# Mutating a nanobody against a Penicillium CBM-cenC protein

The target was a CBM-cenC domain-containing protein from Penicillium.

Target sequence: MALSACNVVSNPSFETGILNPWHASAVDVAKISNGTTAYSGNYFLNLQTAVGNRGNTISQSLKHLKPRSKYDFSVQVQMPSPSGSSYCSVYVYAGRNATVGAIASAQLFSFGEWTEVTGSYIARRDHDILNIVAACDSEDSSVTGNVLIDNISLTSGQCVWASD

Starting nanobody, numbered sequentially along the chain: QVQLVESGGGLVQAGGSLRLSCAASGIEFEDFDMGWYRQAPGKERELVAGIDSDGGDTYYADSVKGRFTISRDNAKNTVYLQMNSLKPEDTAVYYCAAILFDGGLTFYWGQGTQVTVSS

This is the structural model for those sequences.
Amino acid sequence: MALSACNVVSNPSFETGILNPWHASAVDVAKISNGTTAYSGNYFLNLQTAVGNRGNTISQSLKHLKPRSKYDFSVQVQMPSPSGSSYCSVYVYAGRNATVGAIASAQLFSFGEWTEVTGSYIARRDHDILNIVAACDSEDSSVTGNVLIDNISLTSGQCVWASD
Amino acid sequence: QVQLVESGGGLVQAGGSLRLSCAASGIEFEDFDMGWYRQAPGKERELVAGIDSDGGDTYYADSVKGRFTISRDNAKNTVYLQMNSLKPEDTAVYYCAAILFDGGLTFYWGQGTQVTVSS
């Protein structure tokens, strides 16, 4: 509740059980799953990557940003189990230019462990687009990988937590 | 075959400088954004600096802003990282990445070059 009030990301841990307001870059690649493997709560996102060692993206519109304010970003990500993939990468950015808008990126090598990926974002306007891209590299480029995503946070240091 | 070859790493005292280079072959270099990532022992590989395909826009992680400068020379298919005012916490293997945002995300990675900053 209090984290949700300071967090400008909607449905940040997928606890609604549906993807909205996140949008996926392709049909049927972003699936909400439930179970004991969730980082927090009961639900998490399972994002399938694309053939050719390419990624897929989830995106959402950010609203009510404070221009010129710094926001702290974090997300929990996991490679769920060994498959044809050698490693997977996550890249997080705002807007339409991934380099200019870069927030955070990491390459994952461990399976079955949640990894925190952190960064920072400076808002230029009261609205933007948040993008999270996942891609996996595999010897057989005709296969896809999966990256689990949970507990997304984008919070300003000026936000006062309602419960504390 | 895509190849990214880093060079310029080494041992340096705190406060010193190093310049890393990454020579690319086997790609249309001018179509790729380039990034420098670093990986300290026991940690995941993290983005430190990025530069878009035409060199017009750059990104820096908070921990290196004002100390590191990324640049590229598309005629030489090379990306650089100038590292000034080095600190022991900058110690890591530094990796060059070529990144294509073509409706997805494609990475090509170098083999890495060690940077060690002694106190």

All structures and outcomes here were computed, and none was measured in a lab.

## Mutant 1: Asp33 to Asn, Ile51 to Val, Phe107 to Ile

In the starting binder, Asp33 in CDR1 hydrogen-bonded to target Thr99, which Ile51 in CDR2 only grazed. Phe107 in CDR3 rested against target Ser89. Predicted affinity fell sharply, and the mutations were dropped. The binder could not be placed reliably, leaving the blame unassigned among the three.

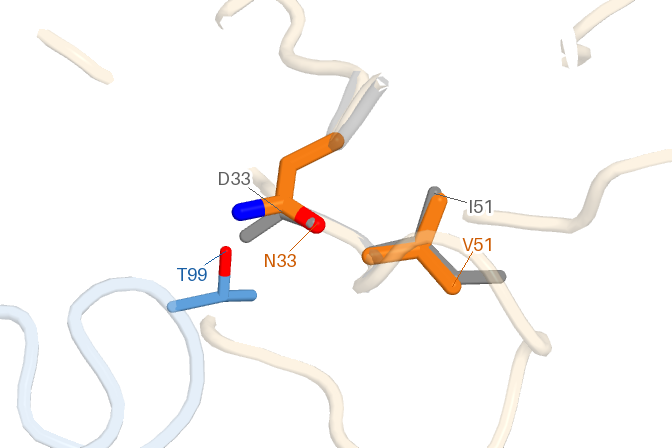
Asp33 to Asn and Ile51 to Val near Thr99, overlaid on the earlier pose, with old side chains gray, new ones orange and target residues blue. In every panel, a dashed line is a polar contact in that particular model; the text counts only contacts that most of the models share.

## Mutant 2: Ile99 to Tyr, Gly103 to Gln, Thr106 to Tyr

These CDR3 residues made only light contact with the target: Ile99 with Tyr91, Gly103 with Gly55, and Thr106 with Asn53 and Arg54. The combination came out far behind in the prediction and was discarded. No dependable binding mode emerged. All three mutations added bulk, so crowding may have been the problem.

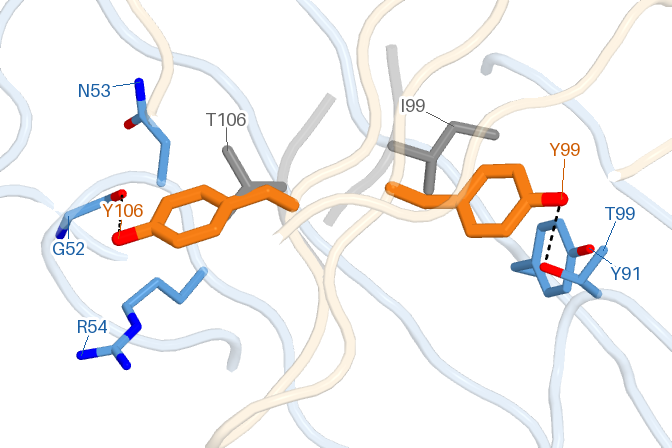
Thr106 to Tyr and Ile99 to Tyr, with target Gly52, Asn53, Arg54, Tyr91 and Thr99.

## Mutant 3: Asp52 to Asn

The binder's Asp52, in CDR2, lay against target Thr99. The mutation was predicted to be tolerated, with essentially no change, and the starting design stayed in place. Asn made the same contact, suggesting that shape mattered more here than negative charge.

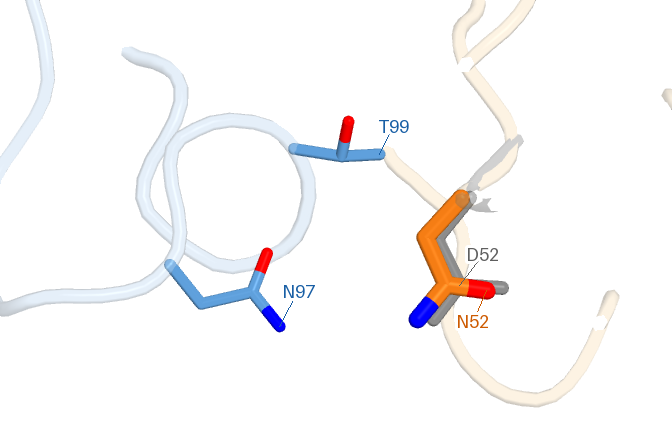
Asp52 to Asn beside target Asn97 and Thr99.

## Mutant 4: Phe101 to Val

In CDR3, the binder's Phe101 leaned on target Tyr91 and Ala98. The mutant was predicted to bind worse and was set aside. Its position on the target was uncertain. Val is hydrophobic too, but probably lacked the reach and flat face needed to cover both residues.

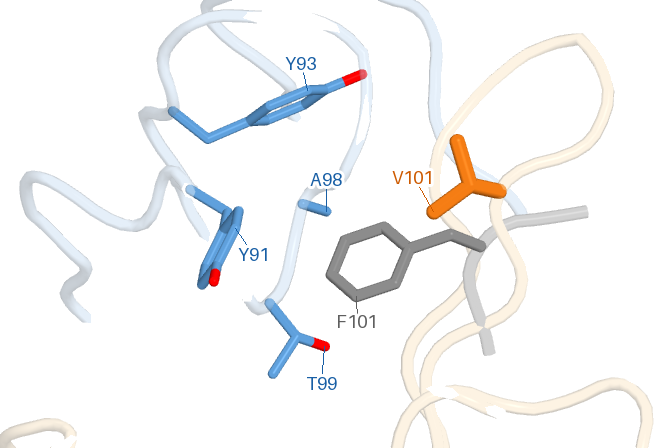
Phe101 to Val, with target Tyr91, Tyr93, Ala98 and Thr99.

## Mutant 5: Gly50 to Leu

The binder's Gly50, in CDR2, just brushed target Thr99. Leu was predicted to be severely damaging and was not kept. No convincing complex formed in the model, plausibly because a large branched side chain did not fit where there had been only a hydrogen.

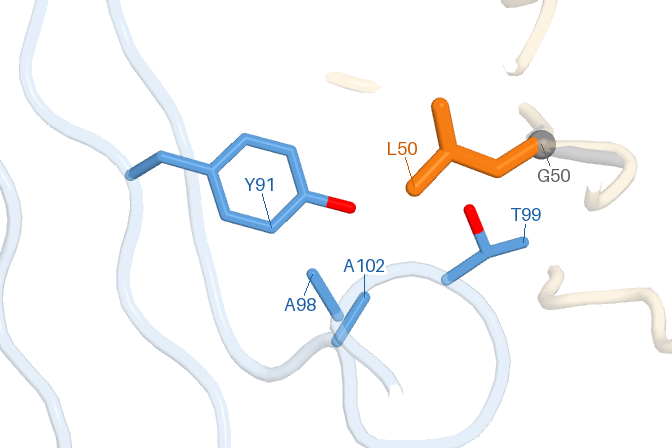
Gly50 to Leu overlaid on the earlier pose, near target Tyr91, Ala98, Thr99 and Ala102.

## Mutant 6: Phe107 to Gly

The ring of binder Phe107 sat against Ser89, on a target strand. Removing it was expected to hurt badly, so Phe stayed. The binder no longer docked with any certainty. Gly may have both left a gap and loosened CDR3, and this result made the loss of the ring a suspect in mutant 1.

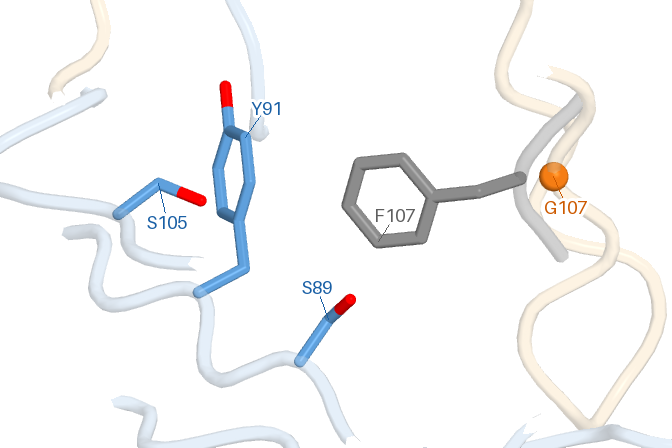
Phe107 to Gly overlaid on the earlier pose, with target Ser89, Tyr91 and Ser105.

## Mutant 7: Tyr59 to Lys

Tyr59, in the binder's CDR2, rested on Ala102 in a target loop. Predicted affinity fell, and the mutation was rejected. With no trustworthy pose to inspect, my guess is that a flexible, charged chain covered the alanine less well than a rigid ring.

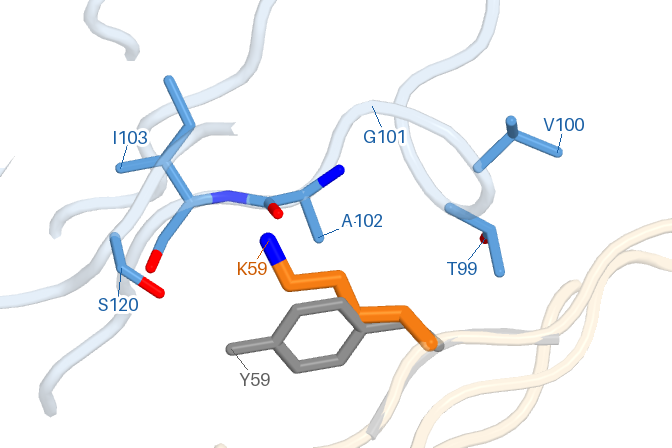
Tyr59 to Lys overlaid on the earlier pose, near target Val100, Ala102 and Ile103.

## Mutant 8: Ile51 to Ala, Asp52 to Tyr, Gly104 to Lys

Binder Asp52 lay against target Thr99, with Ile51 at the fringe of that contact, while Gly104 in CDR3 skimmed target Gly55. This mutant was predicted to bind much worse and went no further. Its placement was unresolved. Tyr or Lys could have crowded the target's loops, or Ala could have weakened the support for CDR2.

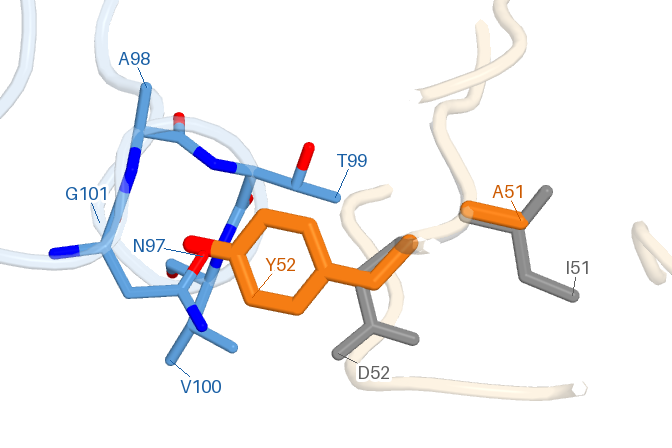
Asp52 to Tyr and Ile51 to Ala overlaid on the earlier pose, beside target Asn97 through Gly101.

## Mutant 9: Leu105 to Met

The binder's Leu105, in CDR3, formed a main-chain hydrogen bond with target Gly55 and nestled against target Val133 and Ala135. Predicted affinity rose, making this the best design so far. Met kept the hydrogen bond and the Val133 contact, and traded Ala135 for target Tyr91. Its unbranched, flexible side chain probably followed this hydrophobic surface better, and sulfur often pairs well with aromatic rings.

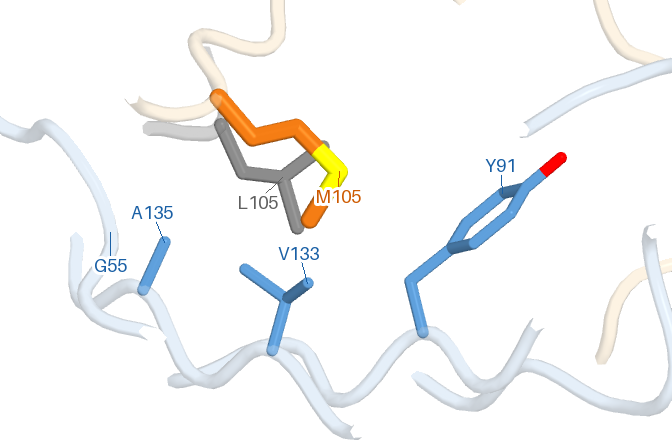
Leu105 to Met among target Gly55, Tyr91, Val133 and Ala135.

## Mutant 10: Tyr59 to Met

In the best design so far, binder Tyr59 touched target Ala102 and also hydrogen-bonded to the backbone of target Ile103. The mutant came out behind in the prediction, so Tyr was retained. Met touched target Val100 instead and made neither of the old contacts. Binder Asp33 gained packing against target Thr99, but Asp52 lost it, and binder Phe101 came away from target Tyr91. Tyr's ring and hydroxyl may have helped hold the surrounding interface in position.

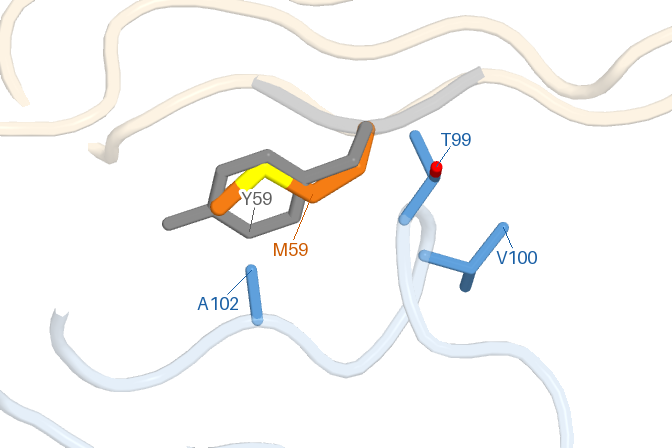
Tyr59 to Met near target Thr99, Val100 and Ala102, with the old binder overlaid on the new pose.

## Mutant 11: Tyr59 to Pro

This mutation replaced the same binder Tyr59, with its contacts to target Ala102 and the Ile103 backbone. It was predicted to be very damaging and was abandoned. No credible pose was found. Pro offers neither the ring's reach nor its hydroxyl, and may also have distorted the binder's backbone.

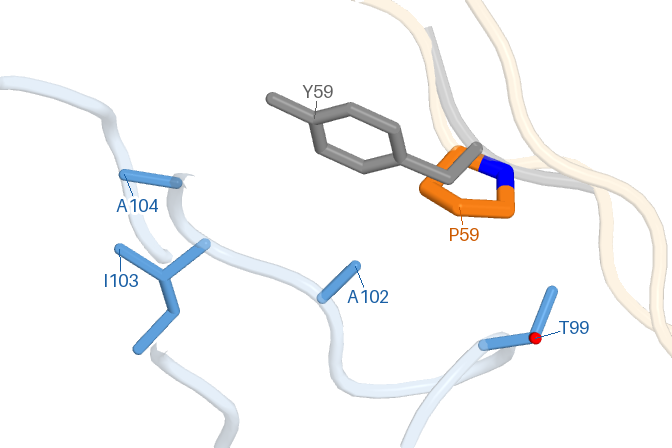
Tyr59 to Pro overlaid on the earlier pose, with target Thr99, Ala102, Ile103 and Ala104.

## Mutant 12: Glu30 to Asp, Asp52 to Asn, Asp102 to Glu

Binder Glu30, in CDR1, had no lasting contact with the target, and Asp52 lay against target Thr99. Asp102, in CDR3, held target Arg54 through a salt bridge and a backbone hydrogen bond. The set was predicted to be advantageous and became the best design so far.

Asp30 stayed clear of the target, and Asn52 kept the Thr99 contact. Glu102 made no stable contact, but the backbone of binder Gly103 now hydrogen-bonded to Arg54. The salt bridge thus appeared dispensable. Asn52 alone had been neutral earlier, but no single mutation can be credited with the gain.

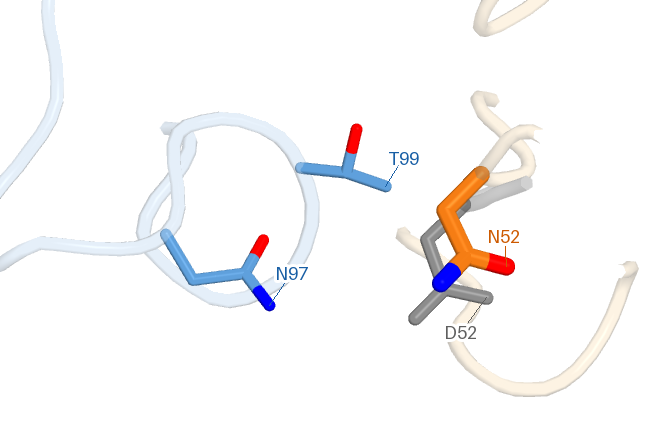
Asp52 to Asn in this mutant, beside target Asn97 and Thr99.

## Mutant 13: Ile51 to Thr, Phe101 to Lys, Phe107 to Tyr

Binder Ile51 grazed target Thr99. Binder Phe101 covered target Tyr91 and Ala98, and Phe107 by now met target Ser89, Tyr91 and Ala135. Predicted affinity dropped steeply, and none of the mutations was carried forward. The complex was too uncertain to read. Adding a charge and a hydroxyl to a largely hydrophobic patch was a likely cost, though Thr51 could have contributed.

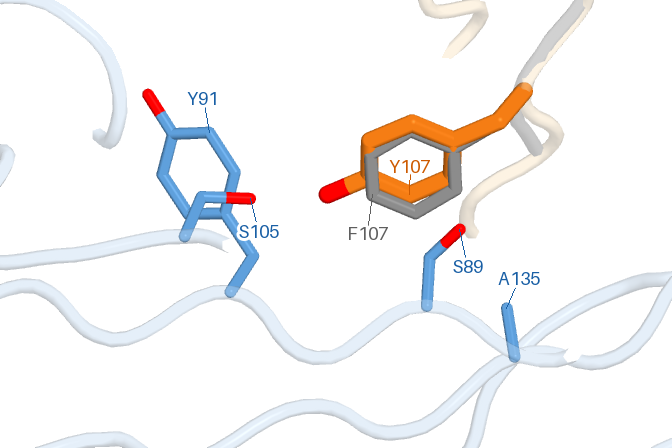
Phe107 to Tyr overlaid on the earlier pose, with target Ser89, Tyr91, Ser105 and Ala135.

## Mutant 14: Asn52 to Tyr

The binder's Asn52 sat against target Thr99. Tyr was expected to hurt greatly, so Asn remained. The binder found no settled position. Since Asp and Asn both fitted, the ring was probably too big for the space beside this target loop, which could also account for mutant 8.

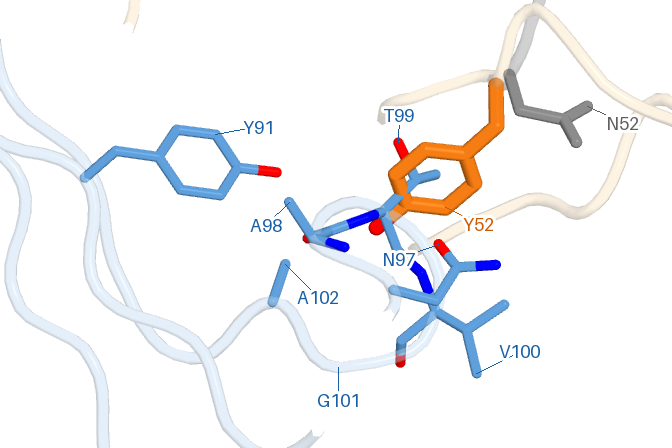
Asn52 to Tyr overlaid on the earlier pose, with target Tyr91 and Asn97 through Ala102.

## Mutant 15: Gly50 to Ala

Binder Gly50 had only a glancing contact with target Thr99. With Ala, the mutant came out far ahead in the prediction and took over as the best design so far. Ala50 still only brushed Thr99, so the contacts did not explain the gain. A methyl group may have filled a small cavity or steadied the backbone where Leu had been too large.

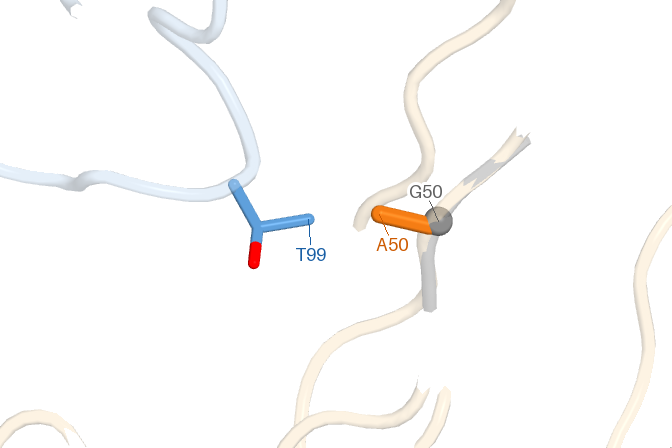
Gly50 to Ala next to target Thr99.

## Mutant 16: Ala50 to Thr, Tyr59 to Phe, Phe101 to Gly

On the binder, Ala50 skimmed target Thr99, Tyr59 engaged target Ala102 and the Ile103 backbone, and Phe101 leaned on target Tyr91 and Ala98. The mutant was predicted to bind far worse and was discarded.

Thr50 lightly touched target Tyr91 and Thr99. Phe59 kept Ala102 but had no hydroxyl for the hydrogen bond, and Gly101 made no lasting contact. Binder Leu47 also lost target Tyr91, and binder Gly103 lost its bond to target Arg54. Removing the Phe101 ring probably contributed, given mutant 4, but the effects could not be separated.

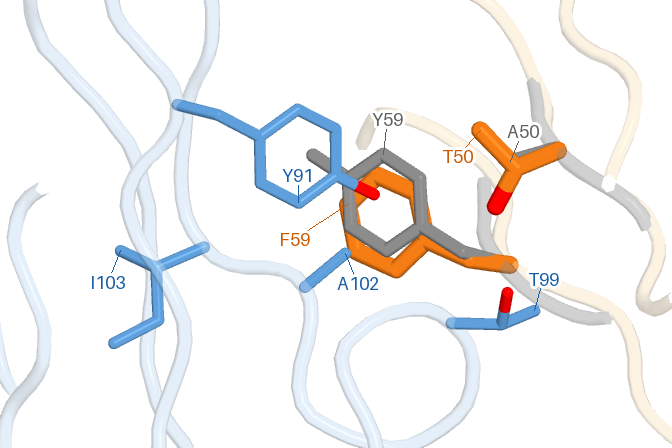
Tyr59 to Phe and Ala50 to Thr, with target Tyr91, Thr99, Ala102 and Ile103.

## Mutant 17: Met105 to Phe

Binder Met105 shared a main-chain hydrogen bond with target Gly55 and lay against target Tyr91 and Val133. Predicted affinity fell a long way, and Met was kept. Phe preserved those contacts, but the losses appeared in the binder's framework. Glu44 lost its contact with target Leu108 and its hydrogen bond to the Phe109 backbone, and Arg45 lost its main-chain bond with target Gln107. The rigid ring may have shifted the whole binder in a way that Leu and Met did not.

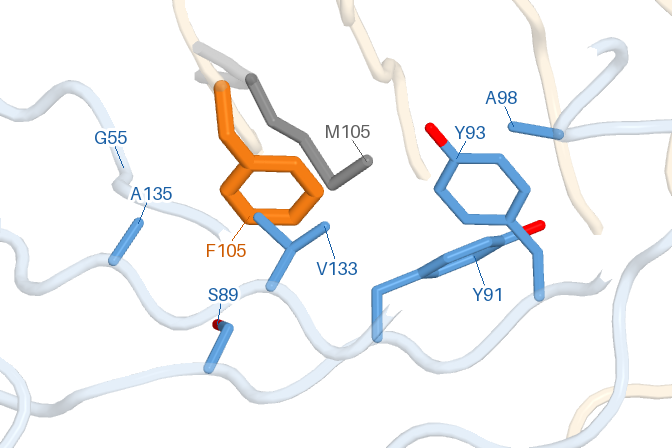
Met105 to Phe, with target Gly55, Tyr91, Val133 and Ala135 among the surrounding residues.

## The best design and what the predictions favored

Mutant 15 was the best overall, with a confidently modelled interface and predicted binding far better than the start. It carried Glu30 to Asp, Gly50 to Ala, Asp52 to Asn, Asp102 to Glu and Leu105 to Met.

Final sequence: QVQLVESGGGLVQAGGSLRLSCAASGIEFDDFDMGWYRQAPGKERELVAAINSDGGDTYYADSVKGRFTISRDNAKNTVYLQMNSLKPEDTAVYYCAAILFEGGMTFYWGQGTQVTVSS

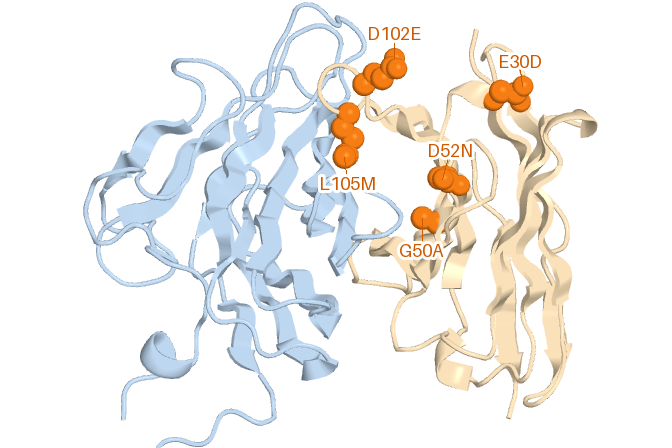
The whole final complex, with the target pale blue, the binder pale orange and the side chains that differ from the start as orange spheres.

The predictions favored hydrophobic cover for the target surface around Tyr91, Ala98, Val133 and Ala135, supplied by Phe at binder positions 101 and 107 and a flexible Met at 105. At the edge of that patch, the CDR3 backbone bonded to target Arg54 and Gly55 without needing a salt bridge.

Along the target loop from Thr99 to Ala102, they favored compact side chains on the binder: Ala at 50, and Asn or Asp at 52. Binder Tyr59 beat every replacement, probably because it supplied both a ring for target Ala102 and a hydroxyl for the Ile103 backbone. Binder Asp33 hydrogen-bonded to target Thr99, but was never mutated alone.

The binder's framework also carried much of the modelled interface, although these residues were not varied. Tyr37, Gln39, Glu44, Arg45, Leu47 and Trp109 met the target around Ser105 to Phe109, partly through main-chain hydrogen bonds, and binder Asp62 formed a salt bridge with target Lys70.

The predictions argued against large side chains at binder positions 50 and 52, against giving up the rings at 59, 101 or 107, and against Phe at 105, which kept its local contacts while the framework lost some of its own.